Side-chain replacements in a minibinder against MsrB

The target was peptide methionine sulfoxide reductase MsrB.

Target sequence: MSSSAAGYDLTPLTEAQREEKAASLTPEERQVLLDHGTEHPFCGTLLDNKLAGAYHCRLCDLPLFSSNSKFDSGTGWPSFFQPFDKEHIRYIEDASMGMARTEVRCVRCDSHLGHVFPDGPPPTGQRYCLNSVAMAFQENS

Starting binder sequence: PDLSPEDEREMRRSLRRRAERGGYSGYVLADLFDAHPDDPELAEELFEEFRRLYEEAARRRAQ

Folding the sequences together gives this model.
Amino acid sequence: MSSSAAGYDLTPLTEAQREEKAASLTPEERQVLLDHGTEHPFCGTLLDNKLAGAYHCRLCDLPLFSSNSKFDSGTGWPSFFQPFDKEHIRYIEDASMGMARTEVRCVRCDSHLGHVFPDGPPPTGQRYCLNSVAMAFQENS
Amino acid sequence: PDLSPEDEREMRRSLRRRAERGGYSGYVLADLFDAHPDDPELAEELFEEFRRLYEEAARRRAQ
Repeated sequence: MSSSAAGYDLTPLTEAQREEKAASLTPEERQVLLDHGTEHPFCGTLLDNKLAGAYHCRLCDLPLFSSNSKFDSGTGWPSFFQPFDKEHIRYIEDASMGMARTEVRCVRCDSHLGHVFPDGPPPTGQRYCLNSVAMAFQENS
Repeated sequence: PDLSPEDEREMRRSLRRRAERGGYSGYVLADLFDAHPDDPELAEELFEEFRRLYEEAARRRAQ
């Protein structure tokens, strides 16, 4: 898993590399990316973003989602029906709430992004429900 | 740690819109637990309200 079909380097960061990049994170970003928290609903800066572009991992800058897949879920968190590239996402079973959920993380830096659910719209039926603070938006030029 | 009154009101409006759009989601409960991490009883109460609204909307769509 060293490179994705989309041409991105997927070599996992070492712990030292992760710590170095994390030095610039705000406490809120650290709480989500490193400590697996969830931002408050309706307060994220990317929730209502309608611009065309890509959503990159805040920590390591790997592209994770495209605006083409973004939809209004009504949940208070940014939502996508598919990733930029499935190879960029790590999927982990999470049974912590008395129901099975699937946690999603950036494959390269292992940062927590949110969860994916099977209650999304066509064409995939999936809803990736993500924390705004875990991503940085790069508008198409 | 509680949502502001305005954010809580927006969340409740959002639940109604989700119920009215259709597409069942037991995963709404997971969203509500994430929104109220220190008050799971409230999250469950809001989920029951969502279920009631969803069932009502589903009946209207069937007419």

All structures and effects on binding described here were computational predictions, and none was measured.

Ala30→Val was predicted to weaken binding to the target, so the starting design remained the baseline. Ala30, in the binder's second helix, lay just within reach of target Met97, Met99, Arg101 and Phe117, whereas the mutant could not be placed reliably. Valine branches close to the backbone and favors helices less than alanine does, so either crowding or a less stable helix may have been responsible.

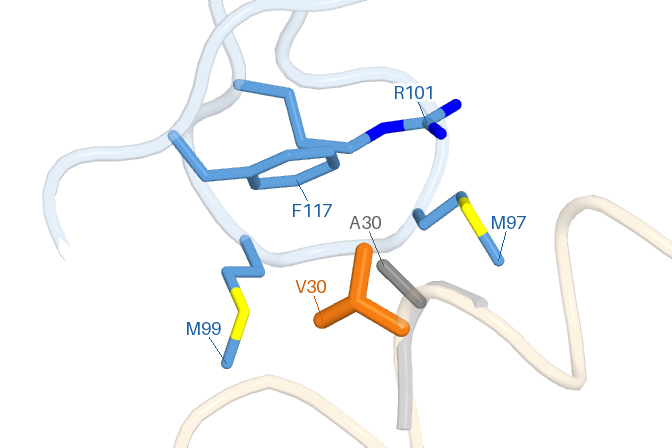
Ala30→Val near target Met97, Met99, Arg101 and Phe117, with the old side chain in gray, the new one in orange and target residues in blue. These views use one predicted model apiece and draw its polar contacts as dashes; some don't hold up in repeat predictions, and the text doesn't count them.

Modeling suggested that, upon Gly26→Pro + Ala30→Leu + Asp31→Gln, the binder lost affinity for the target. In the second helix, Gly26 had grazed target Met99, and Asp31 had formed a salt bridge with Arg127 on a target strand. No dependable complex emerged. Loss of the charge or added bulk at position 30 could explain this, but the three replacements could not be judged separately.

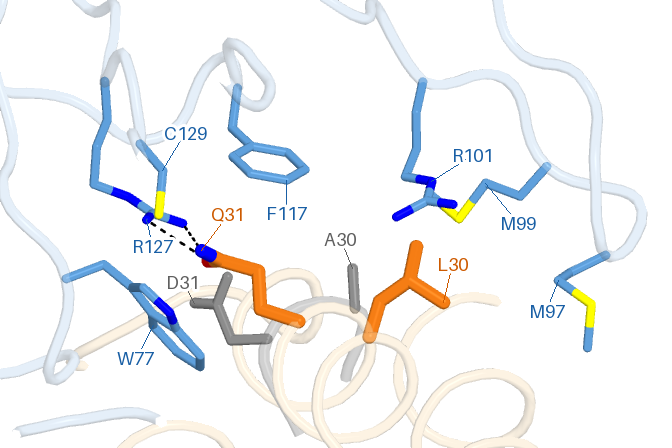
Asp31→Gln and Ala30→Leu, with target residues including Met99, Phe117 and Arg127.

Under Glu10→Trp + Asp31→His, predicted binding was worse. Glu10, in the first helix, had rested against target Phe42, and the mutant's position on the target was uncertain. Histidine is mostly uncharged at neutral pH and would be a poor substitute for aspartate opposite target Arg127, although the bulky tryptophan may also have contributed.

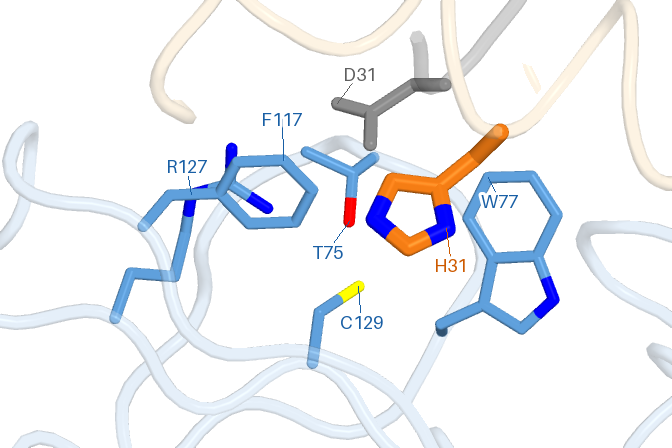
Asp31→His, with target Thr75, Trp77, Phe117, Arg127 and Cys129.

For the Met11→Ile + Val28→Ser mutant, modeled binding deteriorated. Binder Met11 had also leaned on target Phe42, while Val28 had no regular partner on the target. No clear binding mode remained. Isoleucine may have lacked methionine's flexible reach, or the polar serine may have loosened the binder's own packing.

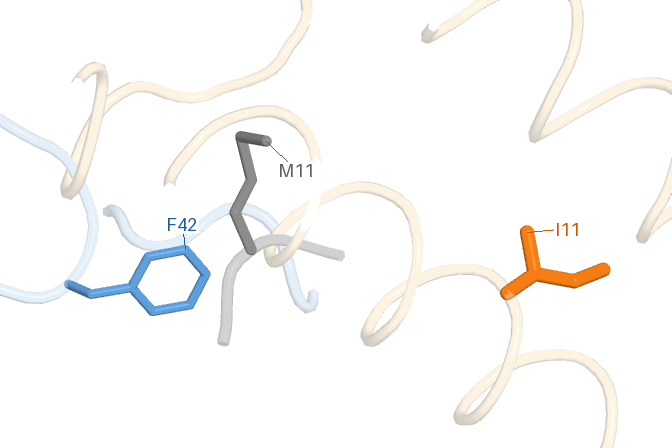
Met11→Ile beside target Phe42, with the mutant superimposed on the baseline complex.

As for Asp31→Tyr, the binder ended up binding worse in the prediction. This single replacement exchanged the acidic partner of target Arg127 for a large neutral ring, and the binder no longer settled convincingly. Together with the glutamine and histidine mutants, it suggested that the site preferred a small, negatively charged side chain.

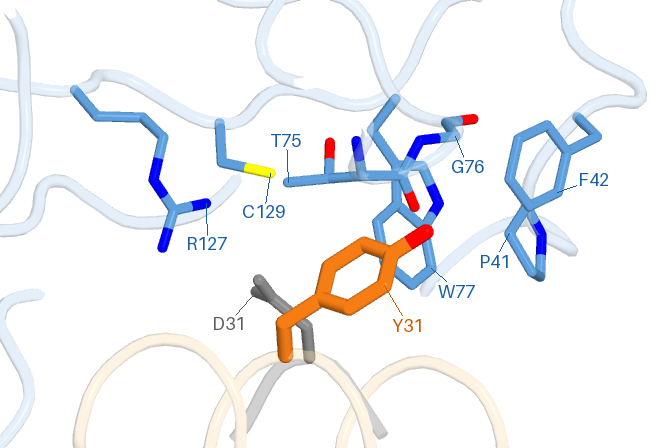
Asp31→Tyr overlaid on the baseline complex, near target residues including Phe42, Trp77 and Arg127.

Phe33→Trp + Asp34→Leu was computed to be a setback. Binder Phe33 had lain against target Met97, while Asp34 had touched target Thr38 and Trp77 and paired with Arg101. The mutant's interface was poorly defined. Leucine cannot form a salt bridge, which offered one explanation, and the larger ring at position 33 offered another.

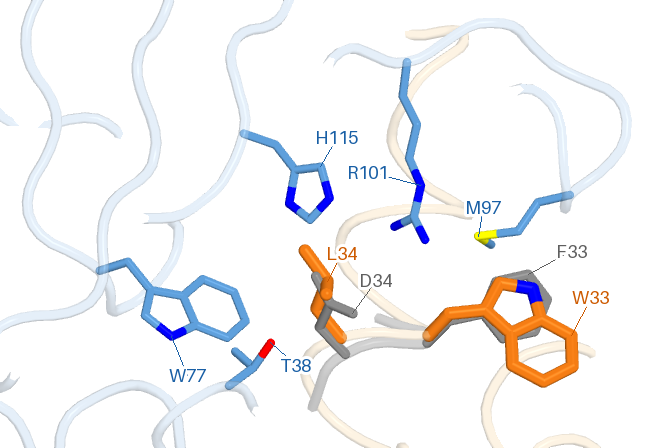
Asp34→Leu and Phe33→Trp, with target Thr38, Trp77, Met97, Arg101 and His115.

Arg18→Tyr + Ala30→Leu weakened predicted binding. Arg18, in the binder's first helix, had sat near the like charge of target Arg127, yet removing that possible repulsion gave no credible complex. Every mutant that enlarged Ala30 had fared worse, so the leucine may have masked whatever the tyrosine did.

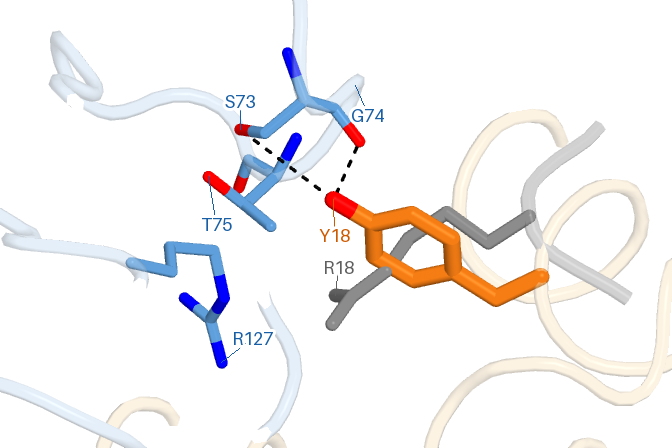
Arg18→Tyr, with target Ser73, Gly74, Thr75 and Arg127.

Modeling suggested that, upon Asp2→Pro + Gly23→Phe, the binder gained a great deal of affinity, and this mutant became the baseline. Neither loop position had consistently touched the target. Afterward Pro2 only brushed target His40, and Phe23 had no lasting contact. Elsewhere, binder Tyr27 gained a hydrogen bond to the backbone of target Ala100, and binder Leu29 came to rest on target Met99. Both replacements restrict backbone freedom and may have steadied the binder, but their own contacts did not explain the gain, and neither could be credited alone.

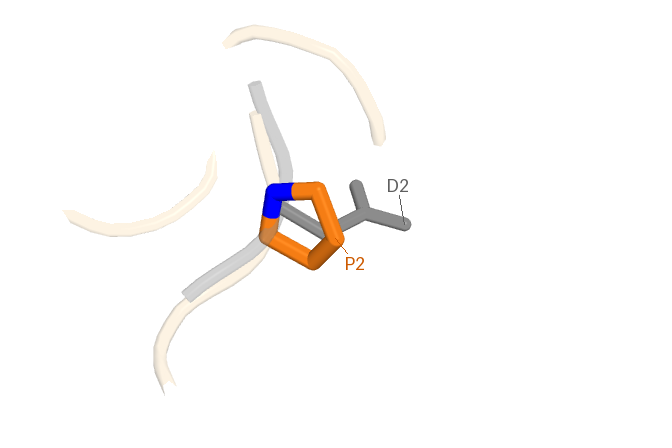
Asp2→Pro, with no target residue near enough to be drawn.

Under Pro2→Leu + Ser25→Arg + Gly26→Leu, computed binding was far worse than that of the new baseline. Ser25, in the loop before the second helix, had hydrogen-bonded to target Asp119. Although arginine might seem a natural partner for an aspartate, the mutant found no reliable fit. The turn may have had too little room for two large side chains, and the loss of Pro2 may have added to the cost.

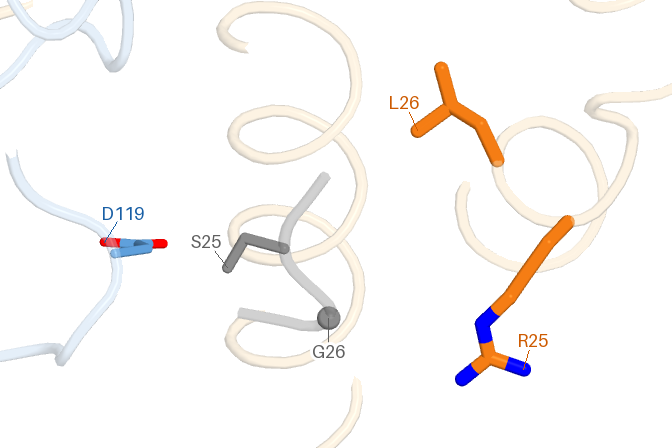
Ser25→Arg and Gly26→Leu near target Asp119, superimposed on the baseline complex.

For the Leu3→Gln + Tyr27→Ala mutant, predicted binding deteriorated sharply. Binder Leu3 had covered target Pro41, and Tyr27 had nestled among target Met99, Arg101, Phe117 and Pro118 while bonding to the Ala100 backbone. The mutant's placement was doubtful, plausibly because nonpolar surface had been removed from two separate patches.

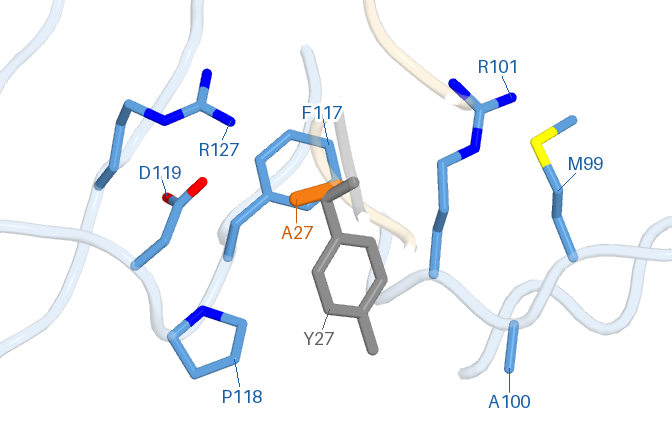
Tyr27→Ala, with target residues including Met99, Ala100, Arg101, Phe117 and Pro118.

As for Glu10→Gln, the binder was predicted to bind about as well as before, and the baseline was kept. Glutamine lay against target Phe42 as glutamate had, suggesting that this contact did not need a charge. Binder Phe23 also reached target Asp119, with no evident benefit.

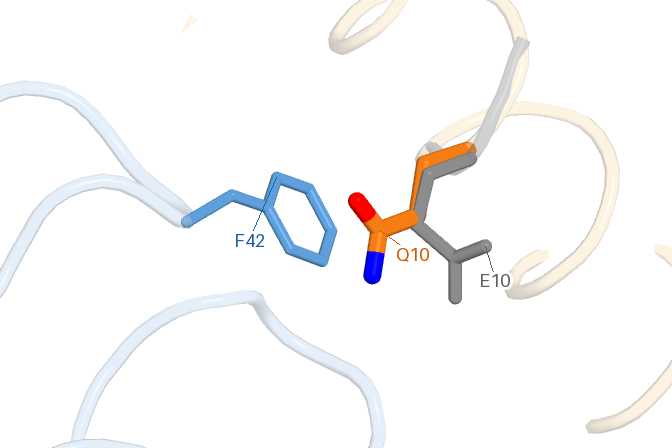
Glu10→Gln beside target Phe42.

Arg18→Ala + Tyr24→Phe + Leu29→Phe was modeled as a severe setback. In the baseline, Arg18 had contacted target Gly74 and Leu29 had contacted target Met99, while Tyr24 had no stable role at the interface. The mutant complex was too uncertain to interpret. Shortening residue 18, enlarging residue 29 or removing a hydroxyl that served the binder's fold could each have mattered.

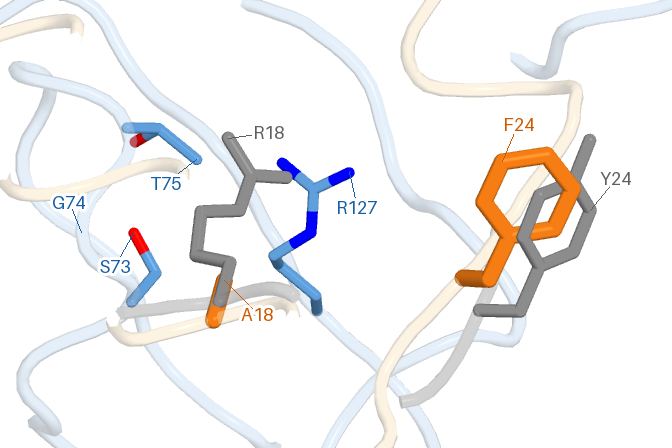
Arg18→Ala and Tyr24→Phe overlaid on the baseline complex, with target Ser73, Gly74, Thr75 and Arg127.

Glu10→Arg left predicted binding essentially unchanged and was not carried forward. Despite the reversed charge, the side chain still rested on target Phe42. Glutamate, glutamine and arginine all have a stalk of methylene groups, which was probably what the aromatic ring required.

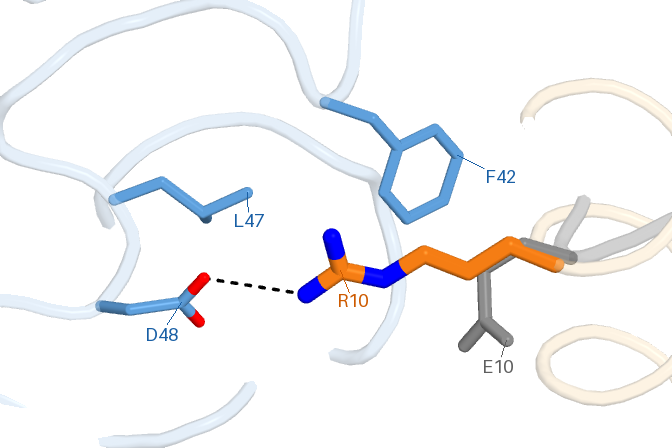
Glu10→Arg, with target Phe42, Leu47 and Asp48.

Modeling suggested that, upon Tyr27→Leu, the binder lost much of its affinity. No trustworthy arrangement replaced the tyrosine's contacts around target Met99, Phe117 and Pro118. Hydrophobicity alone was apparently insufficient here, since leucine lacks tyrosine's length, flat ring and hydroxyl.

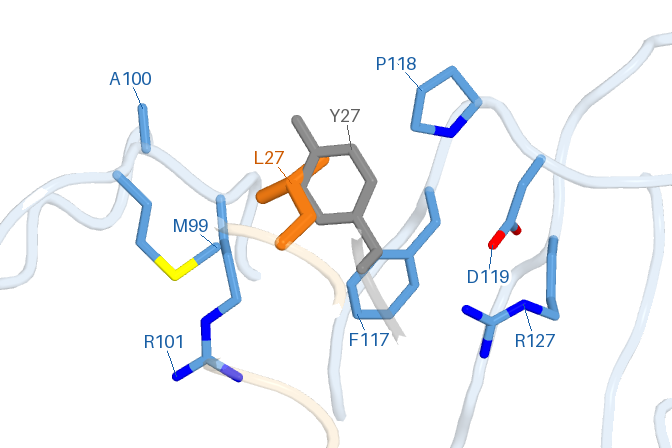
Tyr27→Leu, with target residues including Met99, Ala100, Phe117 and Pro118.

Under Glu10→Gln + Arg18→Leu + Gly26→Pro, predicted binding was better, and all three replacements entered the baseline. Gln10 stayed on target Phe42, and Leu18 kept the contact with target Gly74 without bringing a positive charge near Arg127. Pro26 made no persistent contact, but it stood at the start of the second helix, where proline's rigid ring is often favorable. Binder Phe23, Ala30 and Asp31 gained contacts with target Asp119, Phe117 and Thr75, respectively, while binder Ser14 and Tyr27 lost their hydrogen bonds to the target backbone. This mutant alone did not reveal which replacement helped.

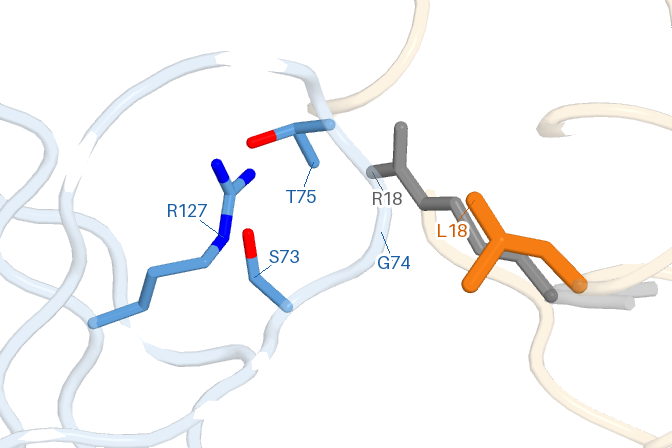
Arg18→Leu, with target Ser73, Gly74, Thr75 and Arg127.

For the Leu3→Val + Phe23→Arg mutant, computed binding deteriorated greatly. Leu3 had fitted against target His40 and Pro41, which the shorter valine scarcely reached. Phe23 had lain on target Asp119, whereas arginine merely skimmed Asp119, Gly120 and Pro121 and formed no salt bridge. Binder Leu18 also lost its contact with target Gly74. Looser packing at several points was the likely cause.

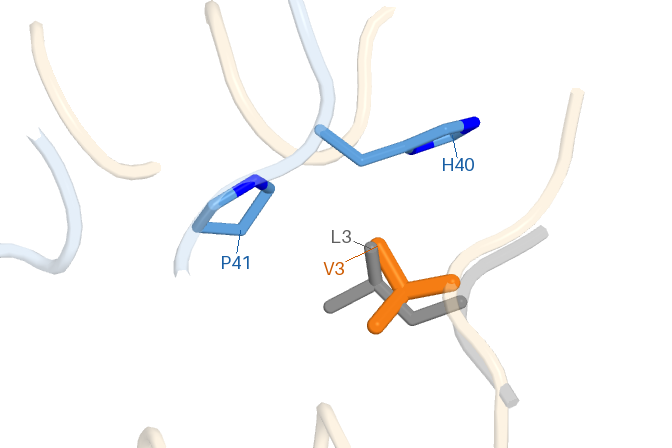
Leu3→Val beside target His40 and Pro41.

As for Tyr27→Phe + Asp34→Asn, the binder ended up with far worse predicted binding. Phe27 retained the contacts with target Phe117 and Pro118, and Asn34 those with target Thr38 and Trp77, but the salt bridge to target Arg101 disappeared. Since Tyr27 had already lacked its hydrogen bond in this baseline, the missing charge was the likelier cause, though a role for the hydroxyl was not excluded.

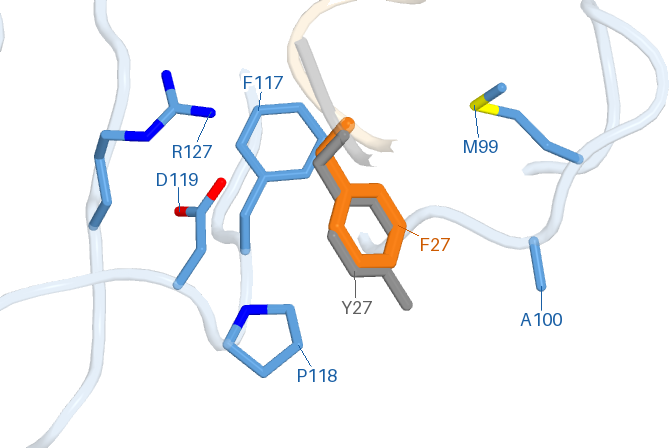
Tyr27→Phe, with target residues including Met99, Phe117 and Pro118.

Asp7→Met + Tyr27→Asn was predicted to be a major setback. In the first helix, Asp7 had only grazed target Pro41 and Phe42, and methionine extended this faint contact to His40 and Cys43. Asn27 still touched target Phe117 and gained a hydrogen bond to Asp119, but lost Pro118. The new polar bond probably could not compensate for the missing ring.

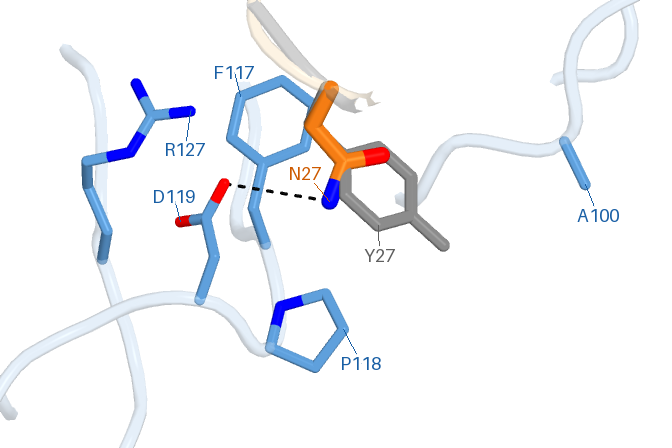
Tyr27→Asn, with target Ala100, Phe117, Pro118, Asp119 and Arg127.

Leu18→Arg strengthened predicted binding, and this return to the starting residue was kept. Leucine had simply rested on target Gly74, whereas arginine also hydrogen-bonded to its backbone, and binder Ser14 regained its own bond there. These gains apparently outweighed the lost contacts of binder Ala30 with target Phe117 and of binder Asp31 with target Thr75 and Trp77. The earlier triple mutant had therefore probably improved in spite of Leu18. Because Glu10→Gln alone had been neutral, the comparison pointed to Gly26→Pro as the useful replacement.

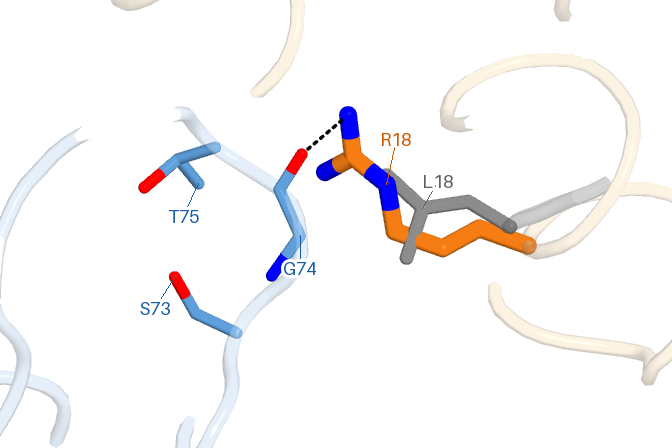
Leu18→Arg, with target Ser73, Gly74 and Thr75.

This mutant was the best design overall. It differed from the start by Asp2→Pro + Glu10→Gln + Gly23→Phe + Gly26→Pro and was predicted to bind far better, with a confidently modeled interface.

Final binder sequence: PPLSPEDERQMRRSLRRRAERGFYSPYVLADLFDAHPDDPELAEELFEEFRRLYEEAARRRAQ

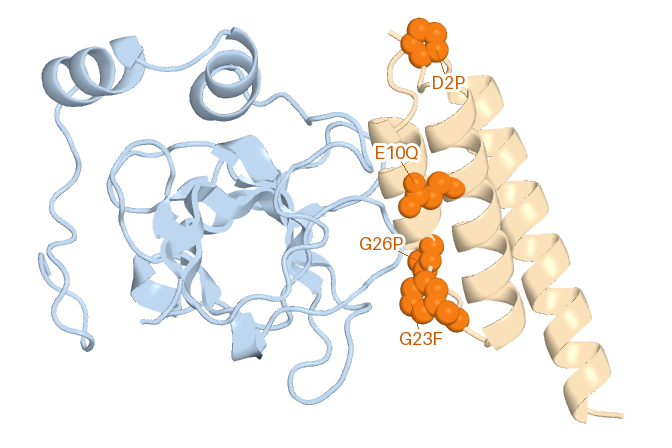
The whole final complex, with the target in pale blue, the binder in pale orange and side chains that differ from the start as orange spheres.

Against MsrB, the predictions favored an interface centered on the binder's second helix, with tyrosine at position 27 against target Met99, Phe117 and Pro118, and aspartates at 31 and 34 paired with target Arg127 and Arg101. They also favored a small residue at 30, while binder Leu29 and Phe33 supplied nonpolar surface for target Met99 and Met97. Around this center, the preferred design set Leu3 against target His40 and Pro41, Met11 against target Phe42 and Ser25 against target Asp119, with Ser14 and Arg18 hydrogen-bonded to the backbone of target Gly74. Position 10 accepted long acidic, neutral or basic side chains. Pro26, and Pro2 together with Phe23, were favored as well, perhaps for shaping the binder itself. The predictions disfavored removing the ring at 27, neutralizing Asp31 or enlarging Ala30 and, on the less direct evidence of combined replacements, neutralizing Asp34, shortening Leu3 or crowding the turn at Ser25.